# Nanobody design against a C40 family peptidase

The target is a C40 family peptidase from Bacillota, possibly one domain of a larger protein.

Target sequence: MGVPYVWGGTAPDGWDCSGYTQYVMKENGITIPRTAVEQYNTGTAVNKTDLKAGDLVFFTTYKPGASHVGFYMGDGKFIHASSAAKEVTINSLSEDYYTQHYIGARRYIQ

Starting nanobody (VHH) sequence: QVQLQESGGGLVQAGGSLRLSCAASGNTFSLSLMGWYRQAPGKEREFVAAILRSGGASYADSVKGRFTISRDNAKNTVYLQMNSLKPEDTAVYYCASGLFGYWGQGTQVTVSS

Modelled complex:
Amino acid sequence: MGVPYVWGGTAPDGWDCSGYTQYVMKENGITIPRTAVEQYNTGTAVNKTDLKAGDLVFFTTYKPGASHVGFYMGDGKFIHASSAAKEVTINSLSEDYYTQHYIGARRYIQ
Amino acid sequence: QVQLQESGGGLVQAGGSLRLSCAASGNTFSLSLMGWYRQAPGKEREFVAAILRSGGASYADSVKGRFTISRDNAKNTVYLQMNSLKPEDTAVYYCASGLFGYWGQGTQVTVSS
Repeated sequence: MGVPYVWGGTAPDGWDCSGYTQYVMKENGITIPRTAVEQYNTGTAVNKTDLKAGDLVFFTTYKPGASHVGFYMGDGKFIHASSAAKEVTINSLSEDYYTQHYIGARRYIQ
Repeated sequence: QVQLQESGGGLVQAGGSLRLSCAASGNTFSLSLMGWYRQAPGKEREFVAAILRSGGASYADSVKGRFTISRDNAKNTVYLQMNSLKPEDTAVYYCASGLFGYWGQGTQVTVSS
């Protein structure tokens, strides 16, 4: 479509996981840093047991440190931009891959 | 900018069905992820289901196989078909969009035994 993209469709060129989270936060009136590392180093730390919808969840994937980020949705689910699939998708924190690669969470939404 | 209006709640006996609707207005991006949350008395609001504009849906484990989320993109309306209702499904059900920054007023669902 003209102005915004369909969230379940192909992500725009140049979107990565942290660009997606930054864009979404901007649409909700919240400024967060551009990179996943900066997003992880900012915001209020949240224990995994205390996650609430809207919290950012971080993983180590293609490089050391916070290299992937998404939004927690509740019930162990999170939404994120998959660079491999070039689309936004929903996965579970309980999937072996994401359990093994989880590094923490940050809260920006009051 | 985003307005959400739920309807379809009510009183139903266990084993029964209800269909919730959420009429939404707002830009396409804010409405691309929509979902349902619920809050029982004395409990925190919990995730029920969410749906992307593409139709991809996700469900809380407690409702899988009983609830179906769907959407009509032309009408900007999201539905929650709730089957095989149990007393533990009793709650106020809230429509949500914009990555959970926008909420409707809620609609009461009460399931009697």

The site spans a helical patch around target Y23 and V24, strands carrying M73, I79 and I90, and loop residues A53 and D75. Numbering is sequential along each chain and follows no antibody scheme.

All structures here are computer models, and binding effects are predicted by scoring their interfaces, not measured. Each mutant is made from and compared with the template, the best design so far.

## G to L at position 98

Changing G to L at position 98 in CDR3 is expected to reduce affinity. The glycine only grazes target N28, and the mutant has no reliable pose. A branched hydrocarbon may fit poorly here.

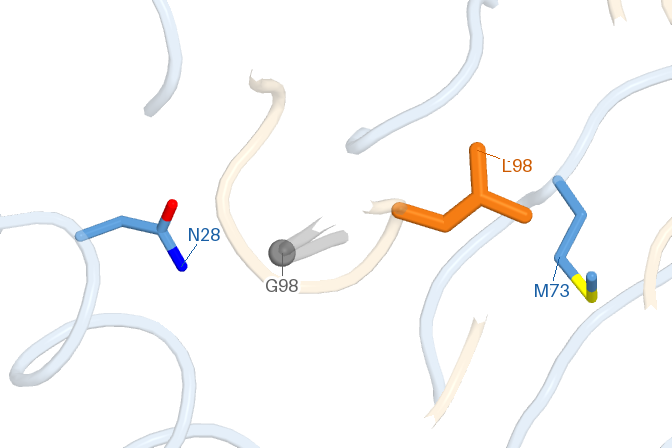
G to L at position 98, overlaid on the template's pose near target N28 and M73, with the old side chain gray, the new one orange and target residues blue. Dashes in these pictures mark polar contacts in a single prediction; a bond that most other predictions lack is treated as absent in the text.

## L to A at position 52

With L to A at position 52 in CDR2, predicted affinity decreases. The leucine rests against target I90, and alanine probably cannot reach as far. The mutant cannot be placed confidently.

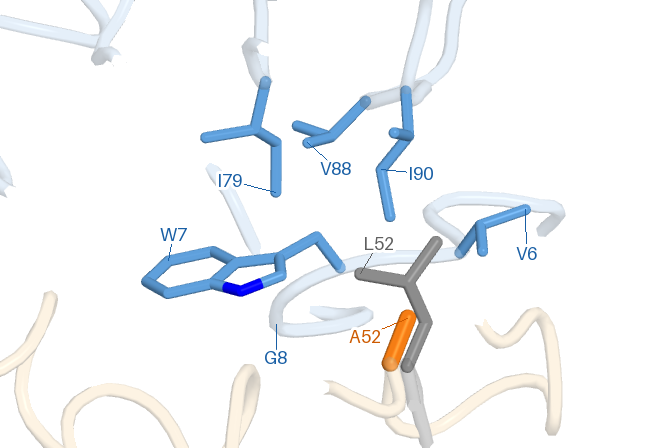
L to A at position 52, with target W7, I79, V88 and I90.

## G to R at position 98

The mutant with G to R at position 98 is inferior by the score. A long, positive side chain replaces the glycine beside target N28, and no dependable pose emerges, leaving the cause unclear.

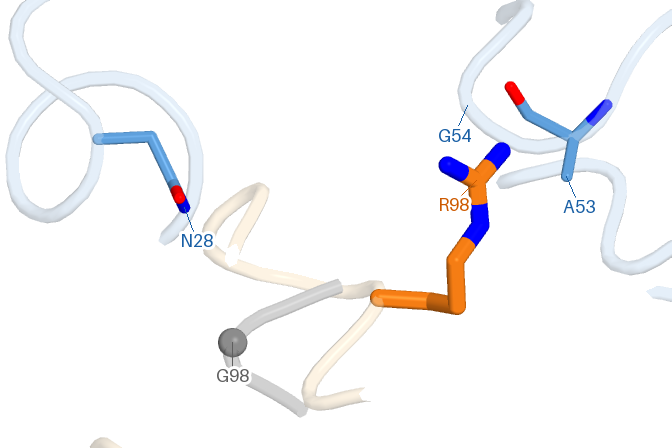
G to R at position 98, overlaid on the template's pose near target N28, A53 and G54.

## Y to D at position 59

Changing Y to D at position 59 in CDR2 is expected to enhance affinity, and this mutant becomes the template. Both residues only brush target D75 and K77, though binder F47 now packs against K77. The negative charge might suit that lysine, but the contacts offer no clear explanation.

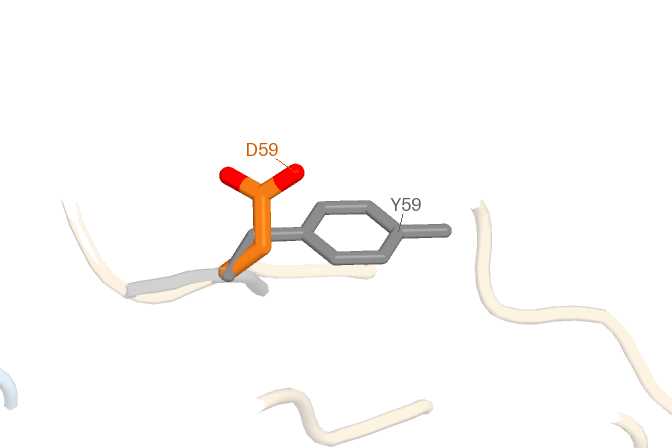
Y to D at position 59, with no target residue near enough to draw.

## S to R at position 30 and G to D at position 98

With S to R at position 30 in CDR1 and G to D at position 98, predicted affinity increases greatly. Both changes enter the template.

Binder S30 has no steady contact, and R30 only grazes target Y23. Binder D98 gains a hydrogen bond to target Y20, a natural pairing of carboxylate and tyrosine hydroxyl. That bond plausibly helps, but neither change is tested alone.

Binder S32, Y37 and L52 also gain packing against target V88, M73 and T89, respectively. Binder F29 and L99 lose packing against target Y23 and F71, and binder D61 loses a salt bridge to target K77.

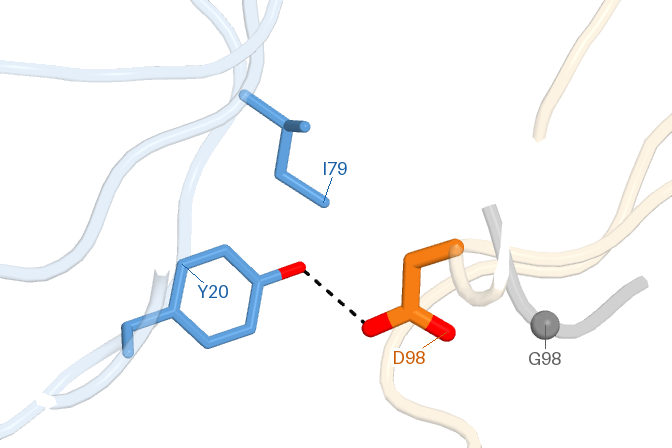
G to D at position 98, with target Y20 and I79.

## S to M at position 32

The mutant with S to M at position 32 in CDR1 is superior by the score and becomes the template. Serine packs against target V88, while methionine reaches both V88 and V3. Its longer, flexible, nonpolar side chain likely covers these valines better. Binder N27 also gains a hydrogen bond to target E27.

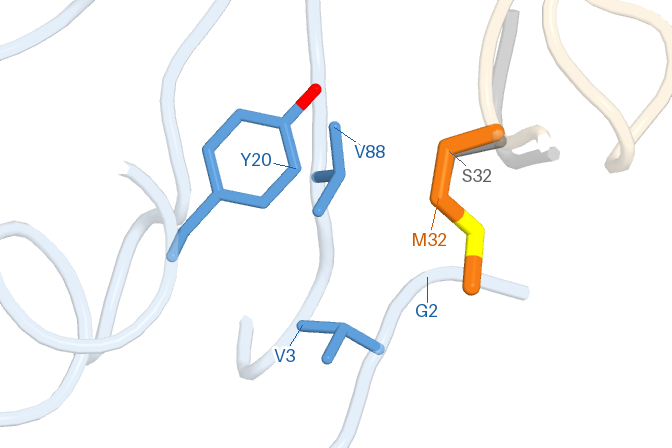
S to M at position 32, with target V3, Y20 and V88.

## Y to I at position 102

Changing Y to I at position 102 in CDR3 leaves predicted affinity about the same, so the template stays. The tyrosine hydrogen-bonds to the backbone of target E27 and packs against N28, whereas isoleucine only skims N28. Binder N27 loses its bond to E27 too, suggesting that these contacts contribute little.

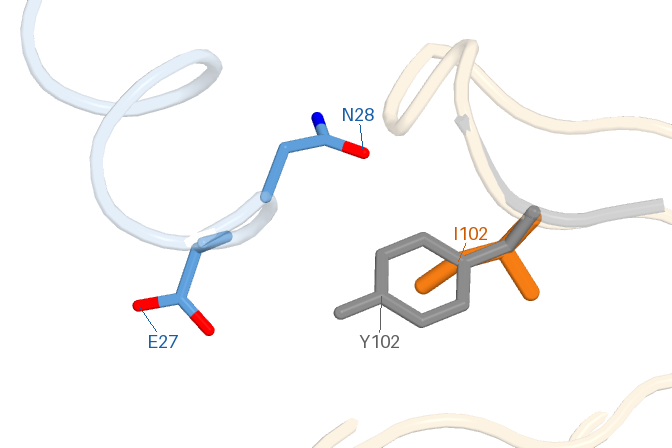
Y to I at position 102, with target E27 and N28.

## S to R at position 58 and F to N at position 100

Together, S to R at position 58 in CDR2 and F to N at position 100 in CDR3 are expected to reduce affinity sharply. Binder S58 lies against target K77, where arginine would bring bulk and a like charge. Binder F100 covers target A53, G54, F71 and I79, a nonpolar patch ill suited to asparagine. The mutant has no trustworthy pose, and either change could be responsible.

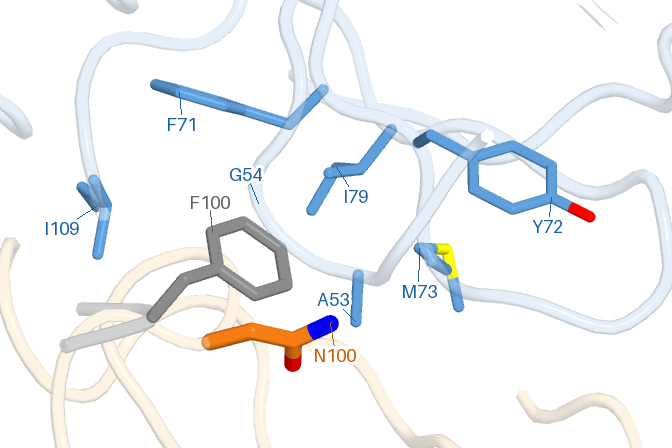
F to N at position 100, overlaid on the template's pose near target A53, G54, F71 and I79.

## F to M at position 29 and Y to T at position 102

The mutant with F to M at position 29 in CDR1 and Y to T at position 102 is about level by the score and is not kept. Binder F29 only grazes target Y23, and methionine makes no steady contact. Threonine gives up the tyrosine's bond to target E27 and merely brushes N28, while the backbone of binder L99 gains a hydrogen bond to N28. Neither aromatic ring seems essential in this template.

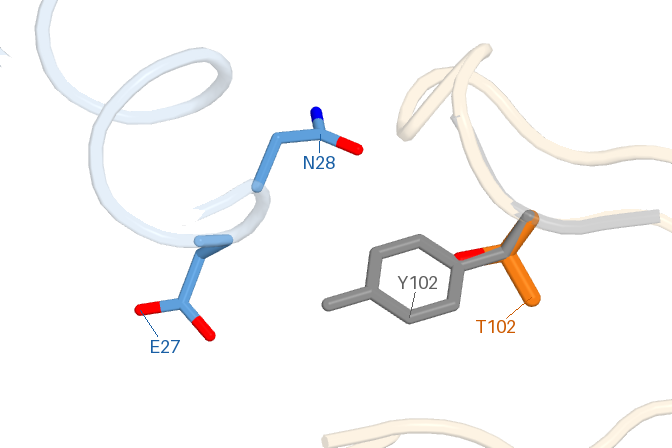
Y to T at position 102, with target E27 and N28.

## S to F at position 58

Predicted affinity decreases steeply with S to F at position 58. Serine sits against target K77, but phenylalanine packs against I90 and the pose shifts. Binder M32 and L33 lose packing against target V88 and M73, and binder N27 loses its bond to E27. Binder D61 gains a backbone hydrogen bond to target D75, but this brings two negative charges close. The ring may be too large for the original pose.

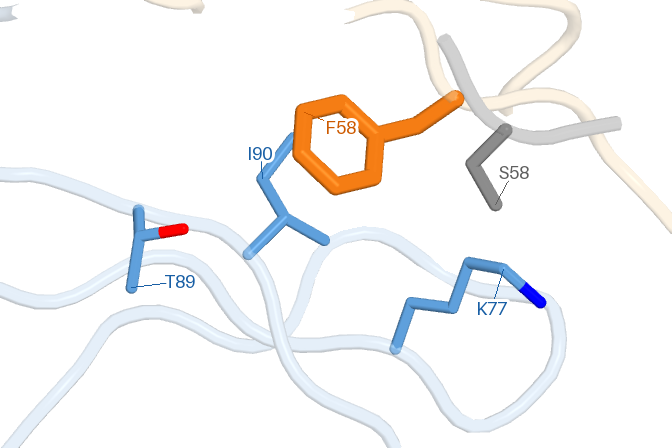
S to F at position 58, with target K77, T89 and I90.

## L to F at position 52

Changing L to F at position 52 is expected to reduce affinity greatly. Leucine packs against target T89 and I90, and phenylalanine adds W7, I79 and V88. However, the pose shifts: binder N27, M32 and L33 lose the same contacts as in the previous mutant, and binder D61 again approaches target D75. The added local packing apparently costs more elsewhere than it gains.

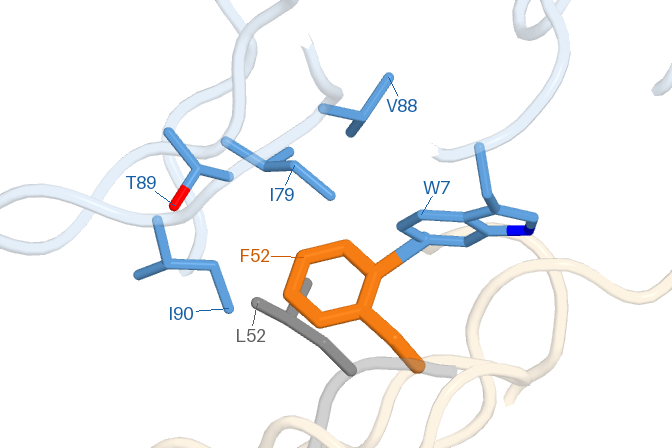
L to F at position 52, with target W7, I79, V88, T89 and I90.

## S to A at position 54

With S to A at position 54 in CDR2, predicted affinity is essentially unchanged, and the template stays. Both small residues pack against target M1, so the hydroxyl appears dispensable.

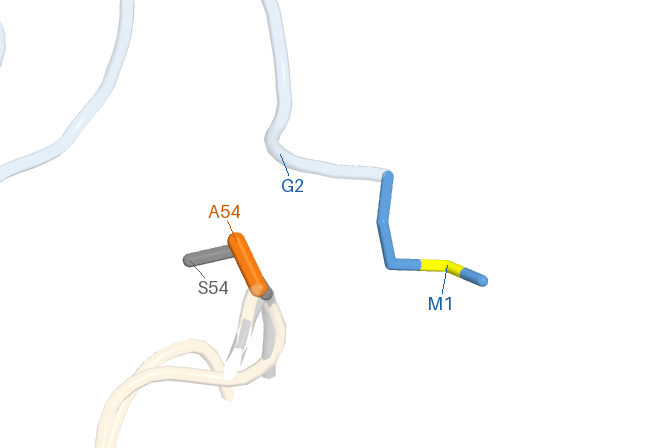
S to A at position 54, with target M1 and G2.

## L to M at position 52 and D to L at position 98

The mutant with L to M at position 52 and D to L at position 98 is far inferior by the score. It alters the side chain resting on target T89 and I90 and removes the carboxylate that bonds to target Y20. With no reliable pose, this mutant cannot show which matters more.

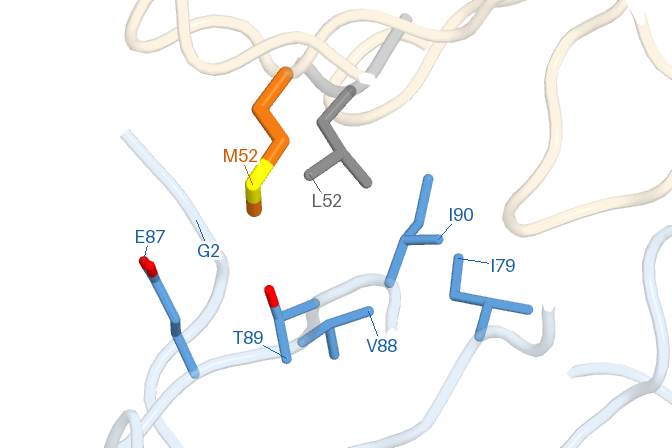
L to M at position 52 in the double mutant, with target I79, V88, T89 and I90.

## L to M at position 52

On its own, L to M at position 52 is expected to reduce affinity substantially. Methionine still packs against target T89 and I90, yet binder D98 and N27 lose their hydrogen bonds to target Y20 and E27, and binder L99 leaves target V24. Binder D61 again nears target D75. Leucine's branched shape may seat the nanobody so that its other loops reach the helical patch.

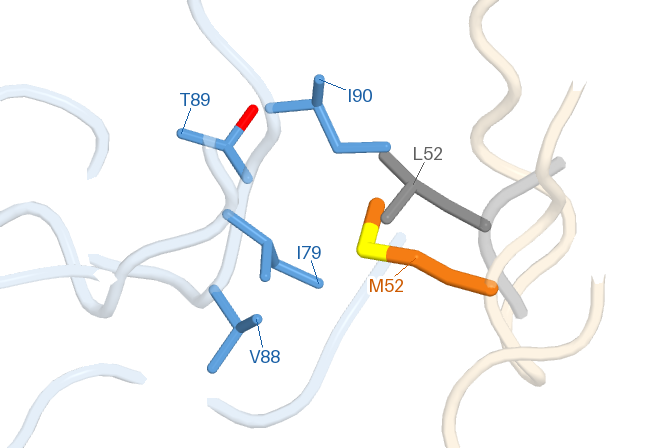
L to M at position 52, with target I79, V88, T89 and I90.

## L to V at position 52 and G to S at position 101

With L to V at position 52 and G to S at position 101 in CDR3, predicted affinity decreases sharply. The shorter valine keeps target I90 but loses T89. Serine hydrogen-bonds to target N28, as the glycine backbone already does. Binder D98 and N27 lose their hydrogen bonds, and binder F100 leaves target I79. This resembles other changes at position 52, though the serine may contribute.

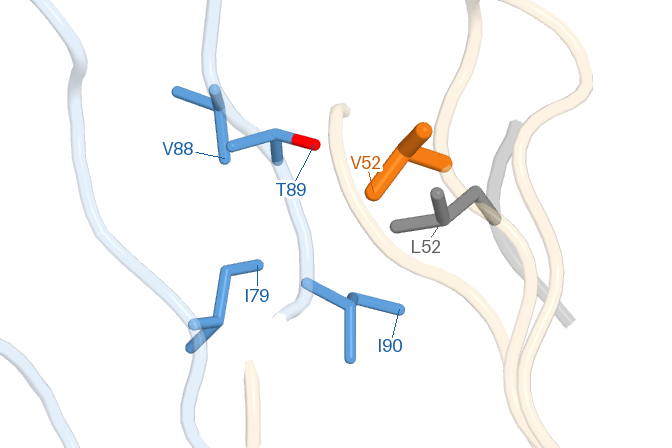
L to V at position 52, with target I79, V88, T89 and I90.

## D to H at position 98 and F to Y at position 100

Combining D to H at position 98 with F to Y at position 100 gives a mutant far inferior by the score. Histidine loses the bond to target Y20 and only grazes Y23, V24 and N28. Tyrosine keeps target A53 and G54, bonds to the A53 backbone and reaches I109, but leaves F71 and I79. Binder R30 gains a salt bridge to target E27, while binder Y37 and F47 lose packing against target M73 and K77. The new polar contacts apparently fail to offset the losses, which cannot be assigned to one change.

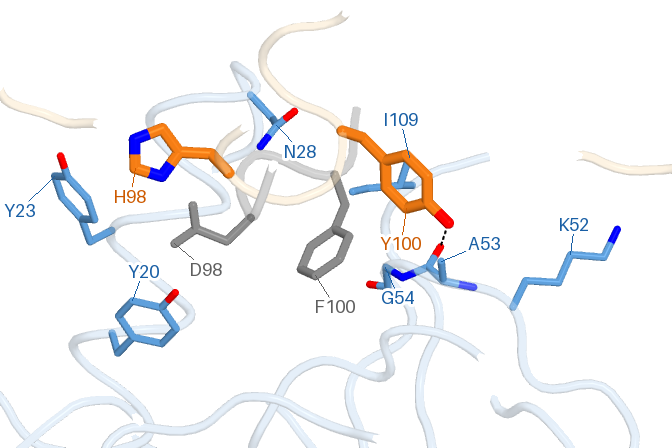
D to H at position 98 and F to Y at position 100, with target Y20, Y23, N28, A53, G54 and I109.

## The best design

The best design carries S to R at position 30, S to M at position 32, Y to D at position 59 and G to D at position 98. It is far superior to the start by the score, and its interface is modelled with confidence.

Final sequence: QVQLQESGGGLVQAGGSLRLSCAASGNTFRLMLMGWYRQAPGKEREFVAAILRSGGASDADSVKGRFTISRDNAKNTVYLQMNSLKPEDTAVYYCASDLFGYWGQGTQVTVSS

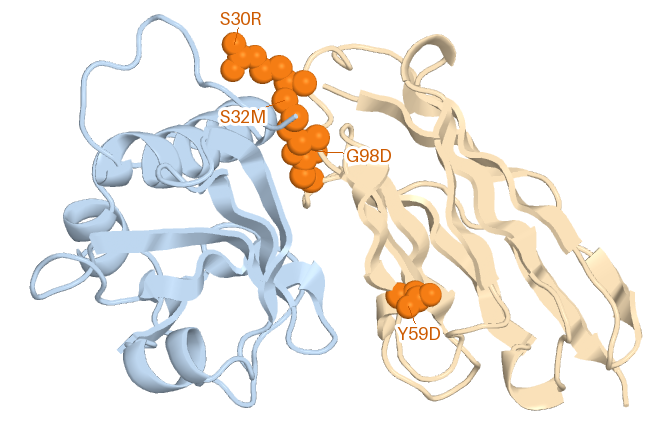
The final complex, with the target pale blue, the binder pale orange and side chains that differ from the start as orange spheres.

## What this target wants from a binder

The predictions favor a nonpolar core bordered by hydrogen bonds. Binder L52 rests on target T89 and I90, and every replacement tried fares worse. Binder M32 supplies a long nonpolar side chain for target V3 and V88. Binder L33, Y37 and F47, never varied, surround target M73.

In CDR3, the predictions favor F100 against target A53, G54, F71 and I79, and D98 bonded to target Y20, although the evidence for both comes from paired changes. Binder R30 belongs to the same gain as D98, and D59 helps for unclear reasons. Binder positions 29, 54 and 102 tolerate the changes tried.

The models argue against bulk at position 58, against L or R at position 98, and against changes that add local contacts while pulling the rest of the nanobody out of place.